The target was human BTB/POZ domain-containing protein 19 (BTBD19).

Target sequence: MEPLGLVVHGKAEPFSAALRSLVNNPRYSDVCFVVGQERQEVFAHRCLLACRCNFFQRLLGTEPGPGVPSPVVLSTVPTEAFLAVLEFLYTNSVKLYRHSVLEVLTAAVEYGLEELRELCLQFVVKVLDVDLVCEALQVAVTFGLGQLQERCVAFIEAHSQEALRTRGFLELSAAALLPLLRSDKLCVDEAELVRAARSWARVGAAVLERPVAEVAAPVVKELRLALLAPAELSALEEQNRQEPLIPVEQIVEAWKCHALRRGDEARGAPCRRRRGTLPREHHRFLDLSFK

Starting minibinder, 81 residues: SKIVFIRIWAWRHTPEMIIRYAWEEAREYAEEGYEVWIFIYGGTEEELRRIFEALKELLEKAGLKVRIEIKDGTIWIEARE

The predicted pose of the binder on its target:
């Protein structure tokens, strides 16, 4: 027969405050991180990291060096985001900020911190705005965060013209751009979308040191060229001669749609007008194809 | 021992750039006694396969003890002397 016992609890705030005092504190530390581009030193405690995080358990091992903490270089995580991770590991709580939450989220995914990841996801959704959404979309696509991806796509669909003009848009991967270009709900005229895709491809071309056409190849099929007016399509041909973006065959198919007055008989979705755009005179033959 | 953790966003680089950068960083840090951890995120499956095979060969030819794997669209590399 076992005696009855009772679990009792001390006050959480003094306990948490004591552990918080050890964040980036050299007292009792046995590991030193060199963090970020500025190579800032951050002191930490192996026992807390290893017991709270399997990634750090594996990374650090069990053997502290004699007398001097062994350095661990984290060259790409910002110091602020890393300190947030440490605070969470030490105290089970952390203050999140809009300017750093995507980096904290990234670190949470990398370190396998599922609870911190979910807390960061909830926060990102709450603070989402035009200037954050494309970077958030990229993080979501990179790490397979389907719920965040859906929220970002929906936000961009509702704020299409503004979002397409952001730096974050220009920095998207092809994989992150594809869900946007495939959307029937995008509220932007197709001519403007073609210009946005060219700007995107130019930035990628400069970064990758590749021709614009090679950068654009994974995404250009999603541009709905039949929606362009003949004058716009003619202007696109001239631009394409000077700076190739779209295969000539795709432009030819758009001309064939206009010349033969055939809708999207062969390809349904790519000829469909984006929601929120006004019907234009040259679109009338496309509408007949939905039957 | 010393450890360095390097993150690479694959969509910002060609496979050739990634292979060269990862190999140079791994070799330079390993020569200074670091255990090197490299994570490469966000490439296509085909690109990641090419990077994986090339880096495995180059790092092993350089005499490093290498553990490298692809999981969930990410290449994980652990390299040391």
């Amino acid at each position: 027969m076992e005696p009855l016992g009772l679990v009792v609890h001390g006050k959480a705030e003094p306990f948490s405050a004591a552990l918080r005092s050890l964040v980036n504190n050299p007292r009792y530390s046995d590991v030193c991180f060199v963090v970020g581009q500025e190579r800032q030193e951050v002191f930490a405690h192996r026992c807390l990291l290893a017991c709270r995080c399997n990634f750090f358990q594996r990374l650090l091992g069990t053997e502290p060096g004699p007398g001097v903490p062994s350095p661990v270089v984290l060259s790409t995580v910002p110091t602020e985001a890393f300190l947030a991770v440490l605070e969470f590991l030490y105290t089970n709580s952390v203050k999140l900020y809009r300017h750093s939450v995507l980096e904290v989220l990234t670190a949470a995914v990398e370190y396998g911190l599922e609870e911190l990841r979910e807390l960061c996801l909830q926060f990102v959704v709450k603070v989402l705005d035009v200037d954050l959404v494309c970077e958030a979309l990229q993080v979501a696509v990179t790490f397979g965060l389907g719920q965040l991806q859906e929220r970002c796509v929906a936000f961009i669909e509702a704020h299409s013209q503004e979002a397409l003009r952001t730096r974050g848009f220009l920095e998207l991967s092809a994989a992150a751009l594809l869900p946007l270009l495939r959307s029937d709900k995008l509220c932007v005229d197709e001519a403007e979308l073609v210009r946005a895709a060219r700007s995107w491809a130019r930035v990628g071309a400069a970064v990758l040191e590749r021709p614009v056409a090679e950068v654009a190849a994974p995404v250009v099929k999603e541009l709905r060229l039949a929606l362009l007016a003949p004058a716009e399509l003619s202007a696109l041909e001239e631009q394409n001669r000077q700076e190739p973006l779209i295969p000539v065959e795709q432009i030819v198919e758009a001309w064939k749609c206009h010349a033969l007055r055939r809708g999207d008989e062969a390809r349904g979705a790519p000829c469909r007008r984006r929601r929120g755009t006004l019907p234009r005179e040259h679109h009338r033959f496309l509408d007949l194809s939905f039957k | 021992s010393k450890i360095v953790f390097i993150r690479i966003w694959a969509w910002r680089h060609t496979p050739e750039m990634i292979i060269r950068y990862a190999w140079e960083e791994a070799r330079e840090y390993a020569e200074e006694g670091y255990e090197v951890w490299i994570f490469i995120y966000g490439g296509t499956e085909e690109e990641l396969r090419r990077i994986f095979e090339a880096l495995k060969e180059l790092l092993e030819k350089a005499g490093l003890k290498v553990r490298i794997e692809i999981k969930d669209g990410t290449i994980w590399i652990e390299a040391r002397e």

All structures and binding outcomes described here were predicted by computation, and none was measured.

In round 1, the T14→S/M17→L/E32→D variant was predicted to bind about as well as the starting design. The binder's loop residue T14 had rested against target L208 and R210, which the smaller serine only grazed. In the binder's first helix, leucine gave up the contact M17 had made with target E209, and position 32 stayed out of the interface. A new salt bridge from binder E16 to target R210 may have offset the lost packing. The starting design remained the current lead.

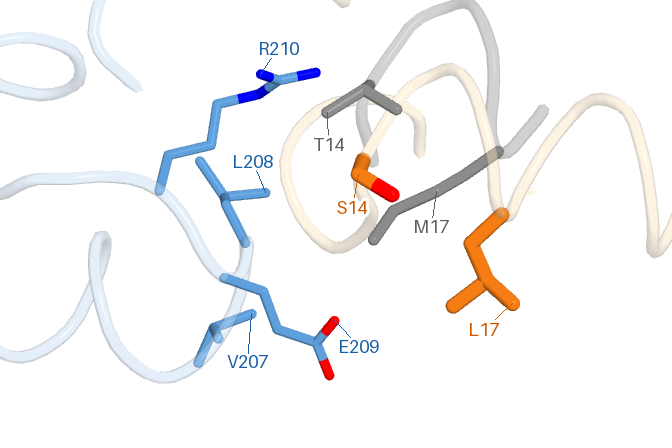
T14→S/M17→L beside target V207, L208, E209 and R210, with old side chains gray, new ones orange and target residues blue. Here and below, any dashes link polar atoms that lie close in one sampled model; the text follows the consensus of the predictions, so the two can differ.

With A10→L/T14→S/M17→R in round 2, predicted binding improved slightly. Binder R17 lay against target E209, as the methionine had, and added a salt bridge to it. S14 lost target R210 but kept L208 and hydrogen-bonded to E209, while L10 in the same binder loop just reached L208. Target R210 gained a salt bridge with binder E16 but also had binder R50 nearby. Giving the acidic E209 polar partners plausibly helped, although no replacement was tested alone. All three were carried forward.

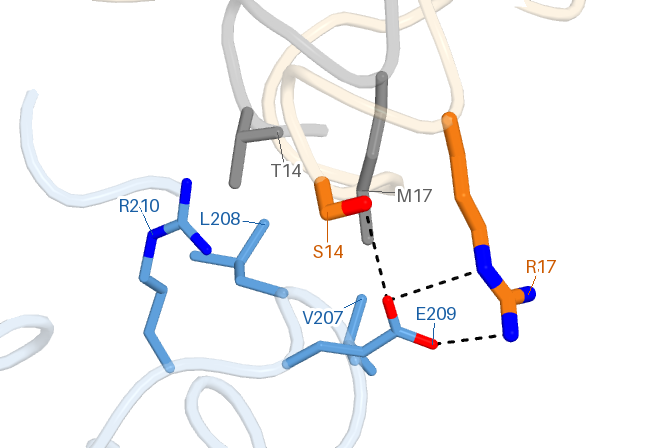
T14→S/M17→R with the target stretch from V207 to R210.

In round 3, L10→A/R12→M/F39→M was neutral for modelled binding, and the current lead stood. In the binder loop, alanine lost the light touch on target L208, and methionine brushed only V207 where R12 had brushed both V207 and L208. Position 39, on the second strand, made no lasting contact before or after, so little at the interface had changed.

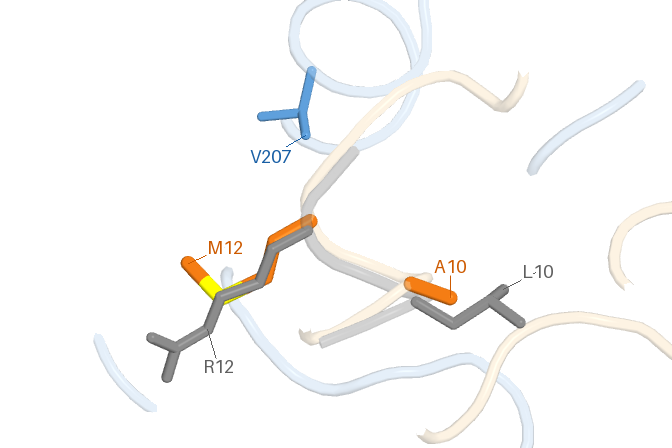
R12→M/L10→A shown with target V207.

Round 4 brought R7→M/L10→A/F39→R, which was expected to lower affinity sharply and was dropped. R7, on the binder's first strand, had formed salt bridges with target E103 and E110. Methionine still contacted target T76 and lay against E110, but could pair with neither charge. The new binder R39 did bridge to E110, and position 10 still skimmed target L208. Since A10 had just been tolerated, I suspected the loss of R7, with an arginine on the second strand a poor substitute, though R39 could itself have done harm.

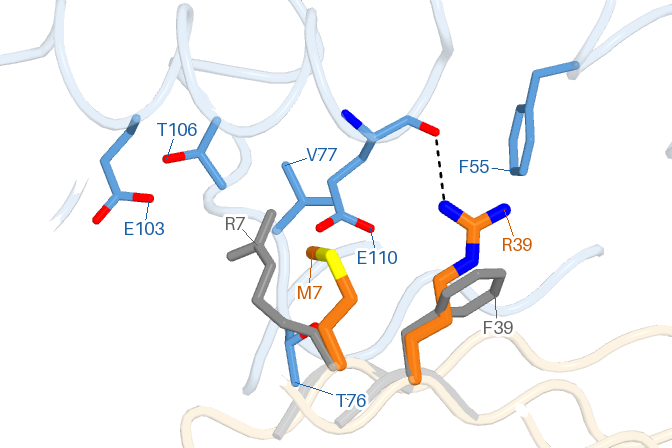
R7→M/F39→R among target F55, T76, V77, E103, T106 and E110.

In round 5, the computed binding of L10→A/R12→Y/T74→R fell far short of the current lead, which was retained. Binder A10 made no stable contact, and Y12 only grazed target E171, V207 and L208. On the fourth strand, where T74 had been uninvolved, arginine hydrogen-bonded to the backbone of target F143. Binder K2 also came away from target P71. These modest changes did not explain so large a drop.

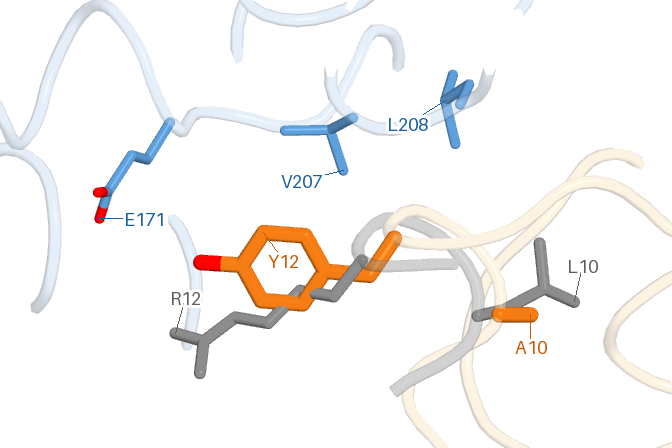
R12→Y/L10→A with target E171, V207 and L208.

The modelled interaction was essentially unaffected by F39→W in round 6. The larger ring reached from the binder's second strand to target E110, which phenylalanine had not steadily touched. Among other shifts, binder S14 gained a backbone hydrogen bond to target V207, while binder F5 and R7 lost their packing against target F55 and T76, respectively. Gains and losses seemed to cancel, and F39 stayed.

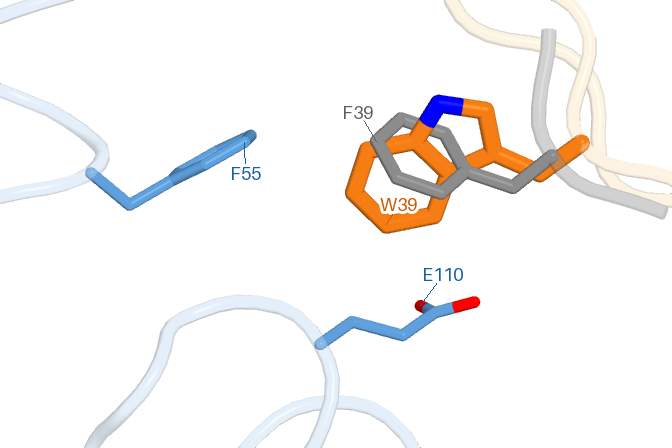
F39→W next to target F55 and E110.

The L10→A/H13→F/R50→E variant of round 7 was, by prediction, a binder equivalent to the current lead, and was not adopted. Binder positions 10 and 13 had only skimmed the target around V207 and L208, and afterwards just F13 brushed L208. In the second helix, glutamate removed the positive charge R50 had placed near target R210 but found no partner itself. Neither that relief nor a new salt bridge from binder R12 to target E171 produced a net gain.

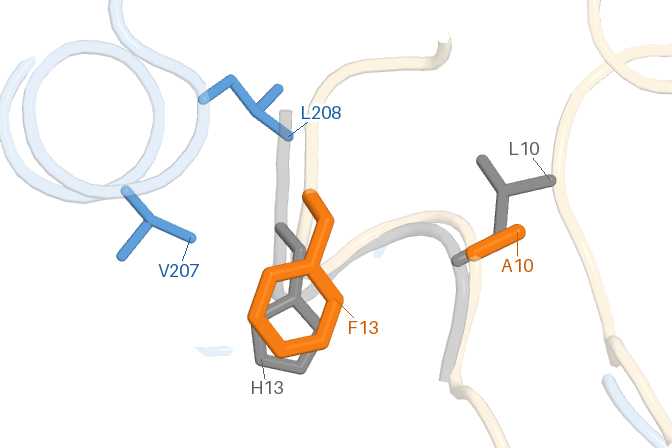
H13→F/L10→A with target V207 and L208.

With I3→F alone in round 8, computed binding strengthened slightly. On the binder's first strand, isoleucine had leaned on target L59 and paired its backbone with V73. Phenylalanine kept both and added packing against target V72 and a backbone hydrogen bond with P71. The larger ring probably filled this hydrophobic patch better and steadied the pairing of the two strands. F3 became part of the current lead.

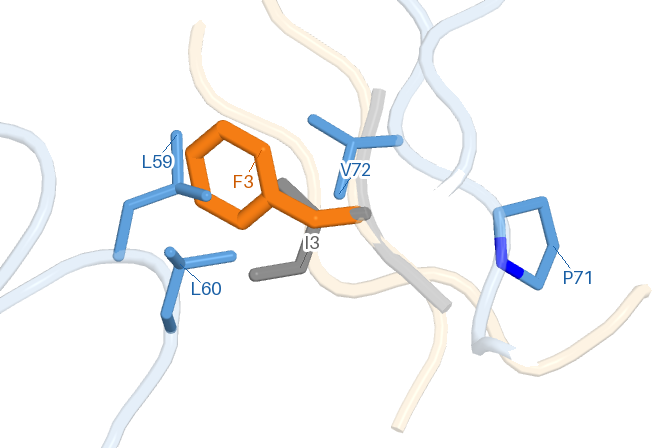
I3→F amid target L59, L60, P71 and V72.

For predicted binding, F3→L/L10→A/E47→L in round 9 was neutral. Binder L3 still reached both L59 and V72 on the target, although the backbone bond to P71 went. A10 lost a faint contact with target L208, and position 47, in the second helix, had no steady partner either way. An aromatic ring was apparently not essential at position 3, but the current lead was kept.

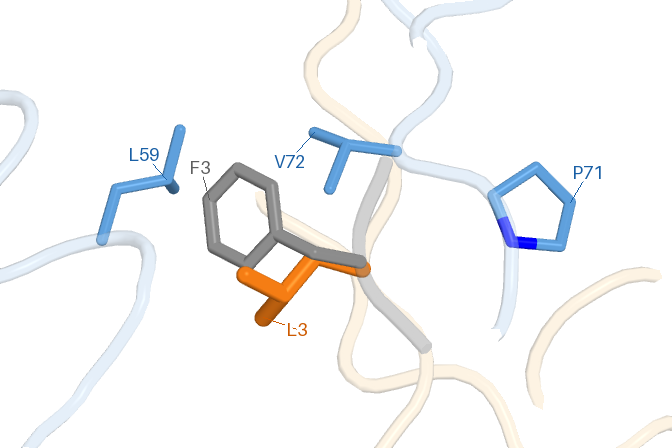
F3→L with target L59, P71 and V72.

In silico, F3→I/L10→I/R50→E in round 10 lowered affinity greatly, and it was discarded. Binder I3 held target L59 and the backbone of V73 but let go of V72 and P71, and neighbouring K2 also left P71. I10 grazed target L208 as leucine had, and E50 again removed the like charge near target R210. A looser first strand may have contributed, but isoleucine and phenylalanine had differed only slightly in round 8, so the size of the loss went unexplained.

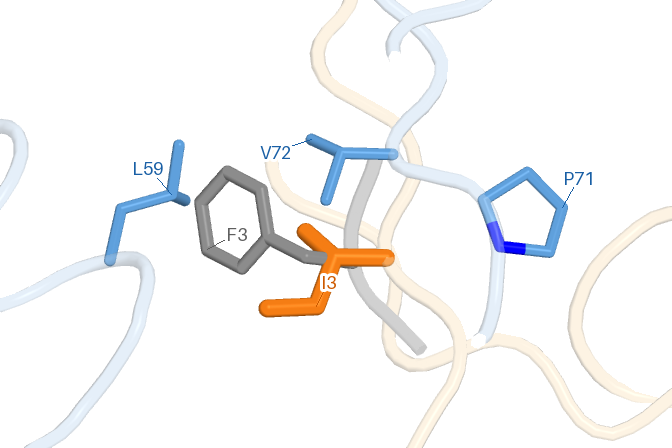
F3→I with target L59, P71 and V72.

In round 11, F3→I/L10→S/E16→D probably underperformed the current lead in modelled binding, and was not kept. Isoleucine again missed target V72, this time with the P71 backbone bond intact, and binder S10 still brushed target L208. In the first helix, aspartate, one carbon shorter than E16, lost the salt bridge to target R210, although binder E47 picked one up. Either lost contact could have mattered.

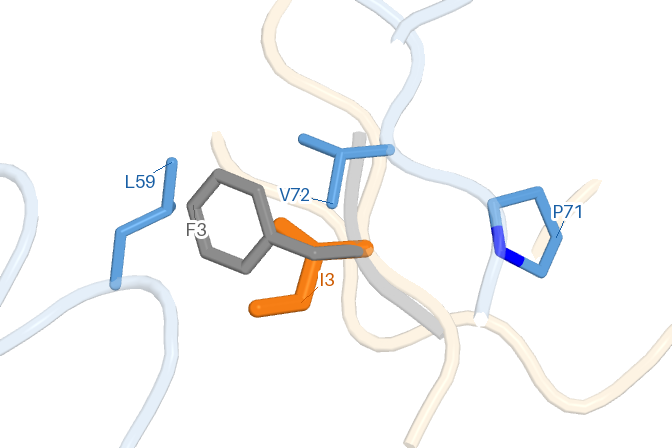
F3→I alongside target L59, P71 and V72.

The predicted interaction suffered badly with R7→S/R12→I in round 12, so the current lead stayed. Serine hydrogen-bonded to target T76 and E110 but could not replace the salt bridges to E103 and E110. Further along the strand, binder K2 and F3 lost contact with target P71, and F3 with V72. Binder I12 skimmed target V207 and L208 just as arginine had. Together with round 4, this suggested that the acidic patch needed a long, positive side chain at position 7, though neither round changed it alone.

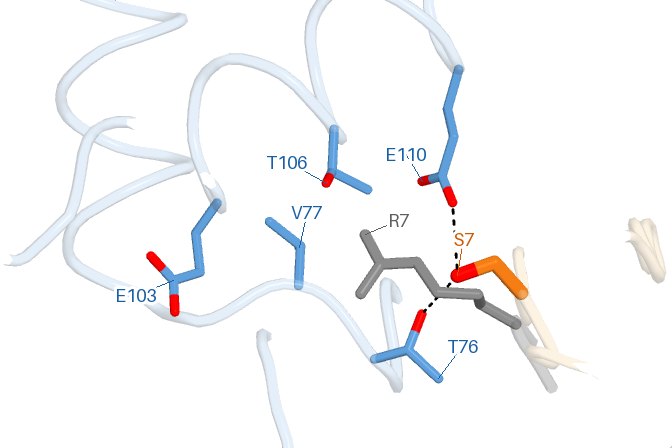
R7→S among target T76, V77, E103, T106 and E110.

Set against the current lead, the R12→K/Y29→W/W37→Y variant of round 13 was a stronger binder in the model. In the first helix, Y29 had hydrogen-bonded to target R39, whereas tryptophan settled onto the hydrophobic target V73. On the second strand, tyrosine gave up the contacts of W37 with target F55 and R58, while loop residue K12 only brushed target V207. Binder F5 gained target L59 and V72 and left E110. Better nonpolar packing around the paired strands was a plausible cause, and all three replacements were carried forward.

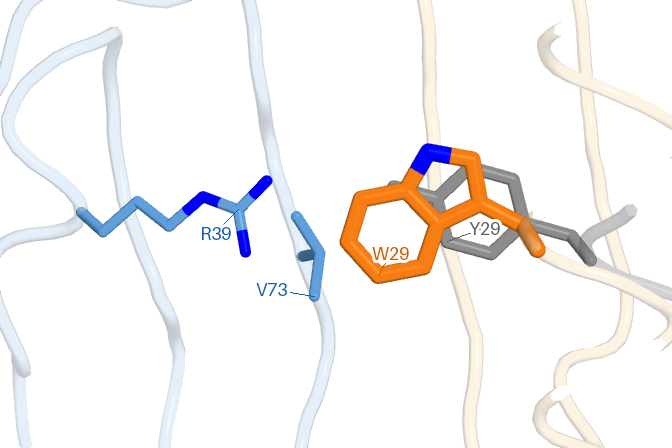
Y29→W with target R39 and V73.

With R67→E in round 14, predicted binding held steady. This position on the binder's third strand made no lasting target contact with either charge, which presumably explained why the reversal mattered so little. R67 was retained.

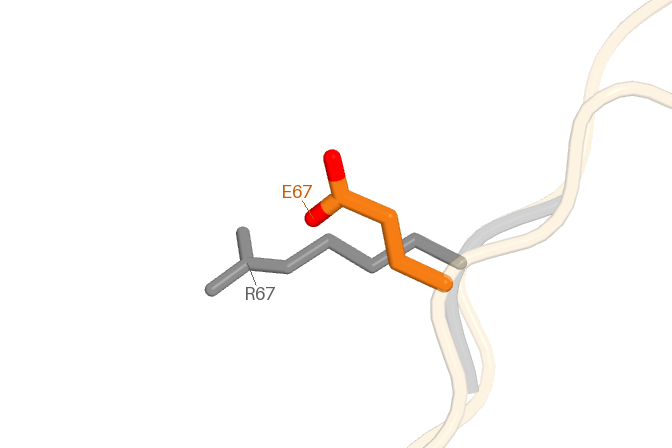
R67→E, with no target residue near enough to draw.

In round 15, E25→M/Y37→W was detrimental to computed binding and was rejected. Binder position 25, in the first helix, had no stable contact in either form. The restored tryptophan regained target F55, but binder S1, K2 and F3 lost contacts with target S70 and P71, with S1 bonding to target E63 instead. The bulkier ring may have unsettled that end of the strand in this background, although an indirect effect of M25 could not be excluded.

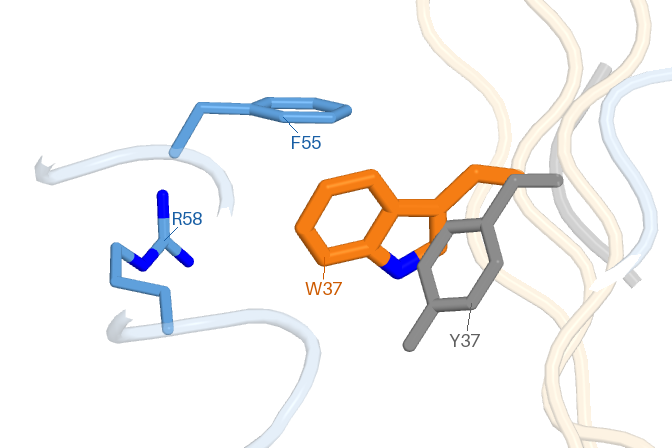
Y37→W beside target F55 and R58.

The best design was therefore that of round 13, which carried I3→F/A10→L/R12→K/T14→S/M17→R/Y29→W/W37→Y. It had a confidently modelled interface and was predicted to bind far better than the start.

Final sequence: SKFVFIRIWLWKHSPERIIRYAWEEAREWAEEGYEVYIFIYGGTEEELRRIFEALKELLEKAGLKVRIEIKDGTIWIEARE

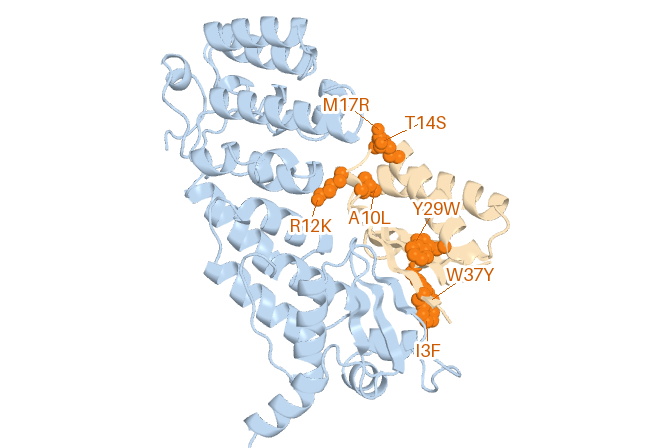
The whole final complex, with the target pale blue, the binder pale orange and the side chains that differ from the start as orange spheres.

The predictions favored a binder whose first strand paired with the target backbone from P71 to S75, with F3 and F5 covering target F55, L59, V72 and L74. At position 3, phenylalanine or leucine appeared preferable to isoleucine. Binder V4, W29 and Y34 gathered on target V73, and R7 paired with target E103 and E110. The binder aromatics W9, W11 and Y41, never varied, covered target T106, Q138, T142 and F143. At the target's E209 and R210 loop, the favored designs offered complementary polar partners in S14, R17 and E16.

The changes to avoid were removing the charge at binder position 7 and, less certainly, loosening the start of the first strand, shortening E16, restoring tryptophan at 37 or placing arginine at 74. Extra bulk at 39 and a charge reversal at 67 brought no predicted benefit.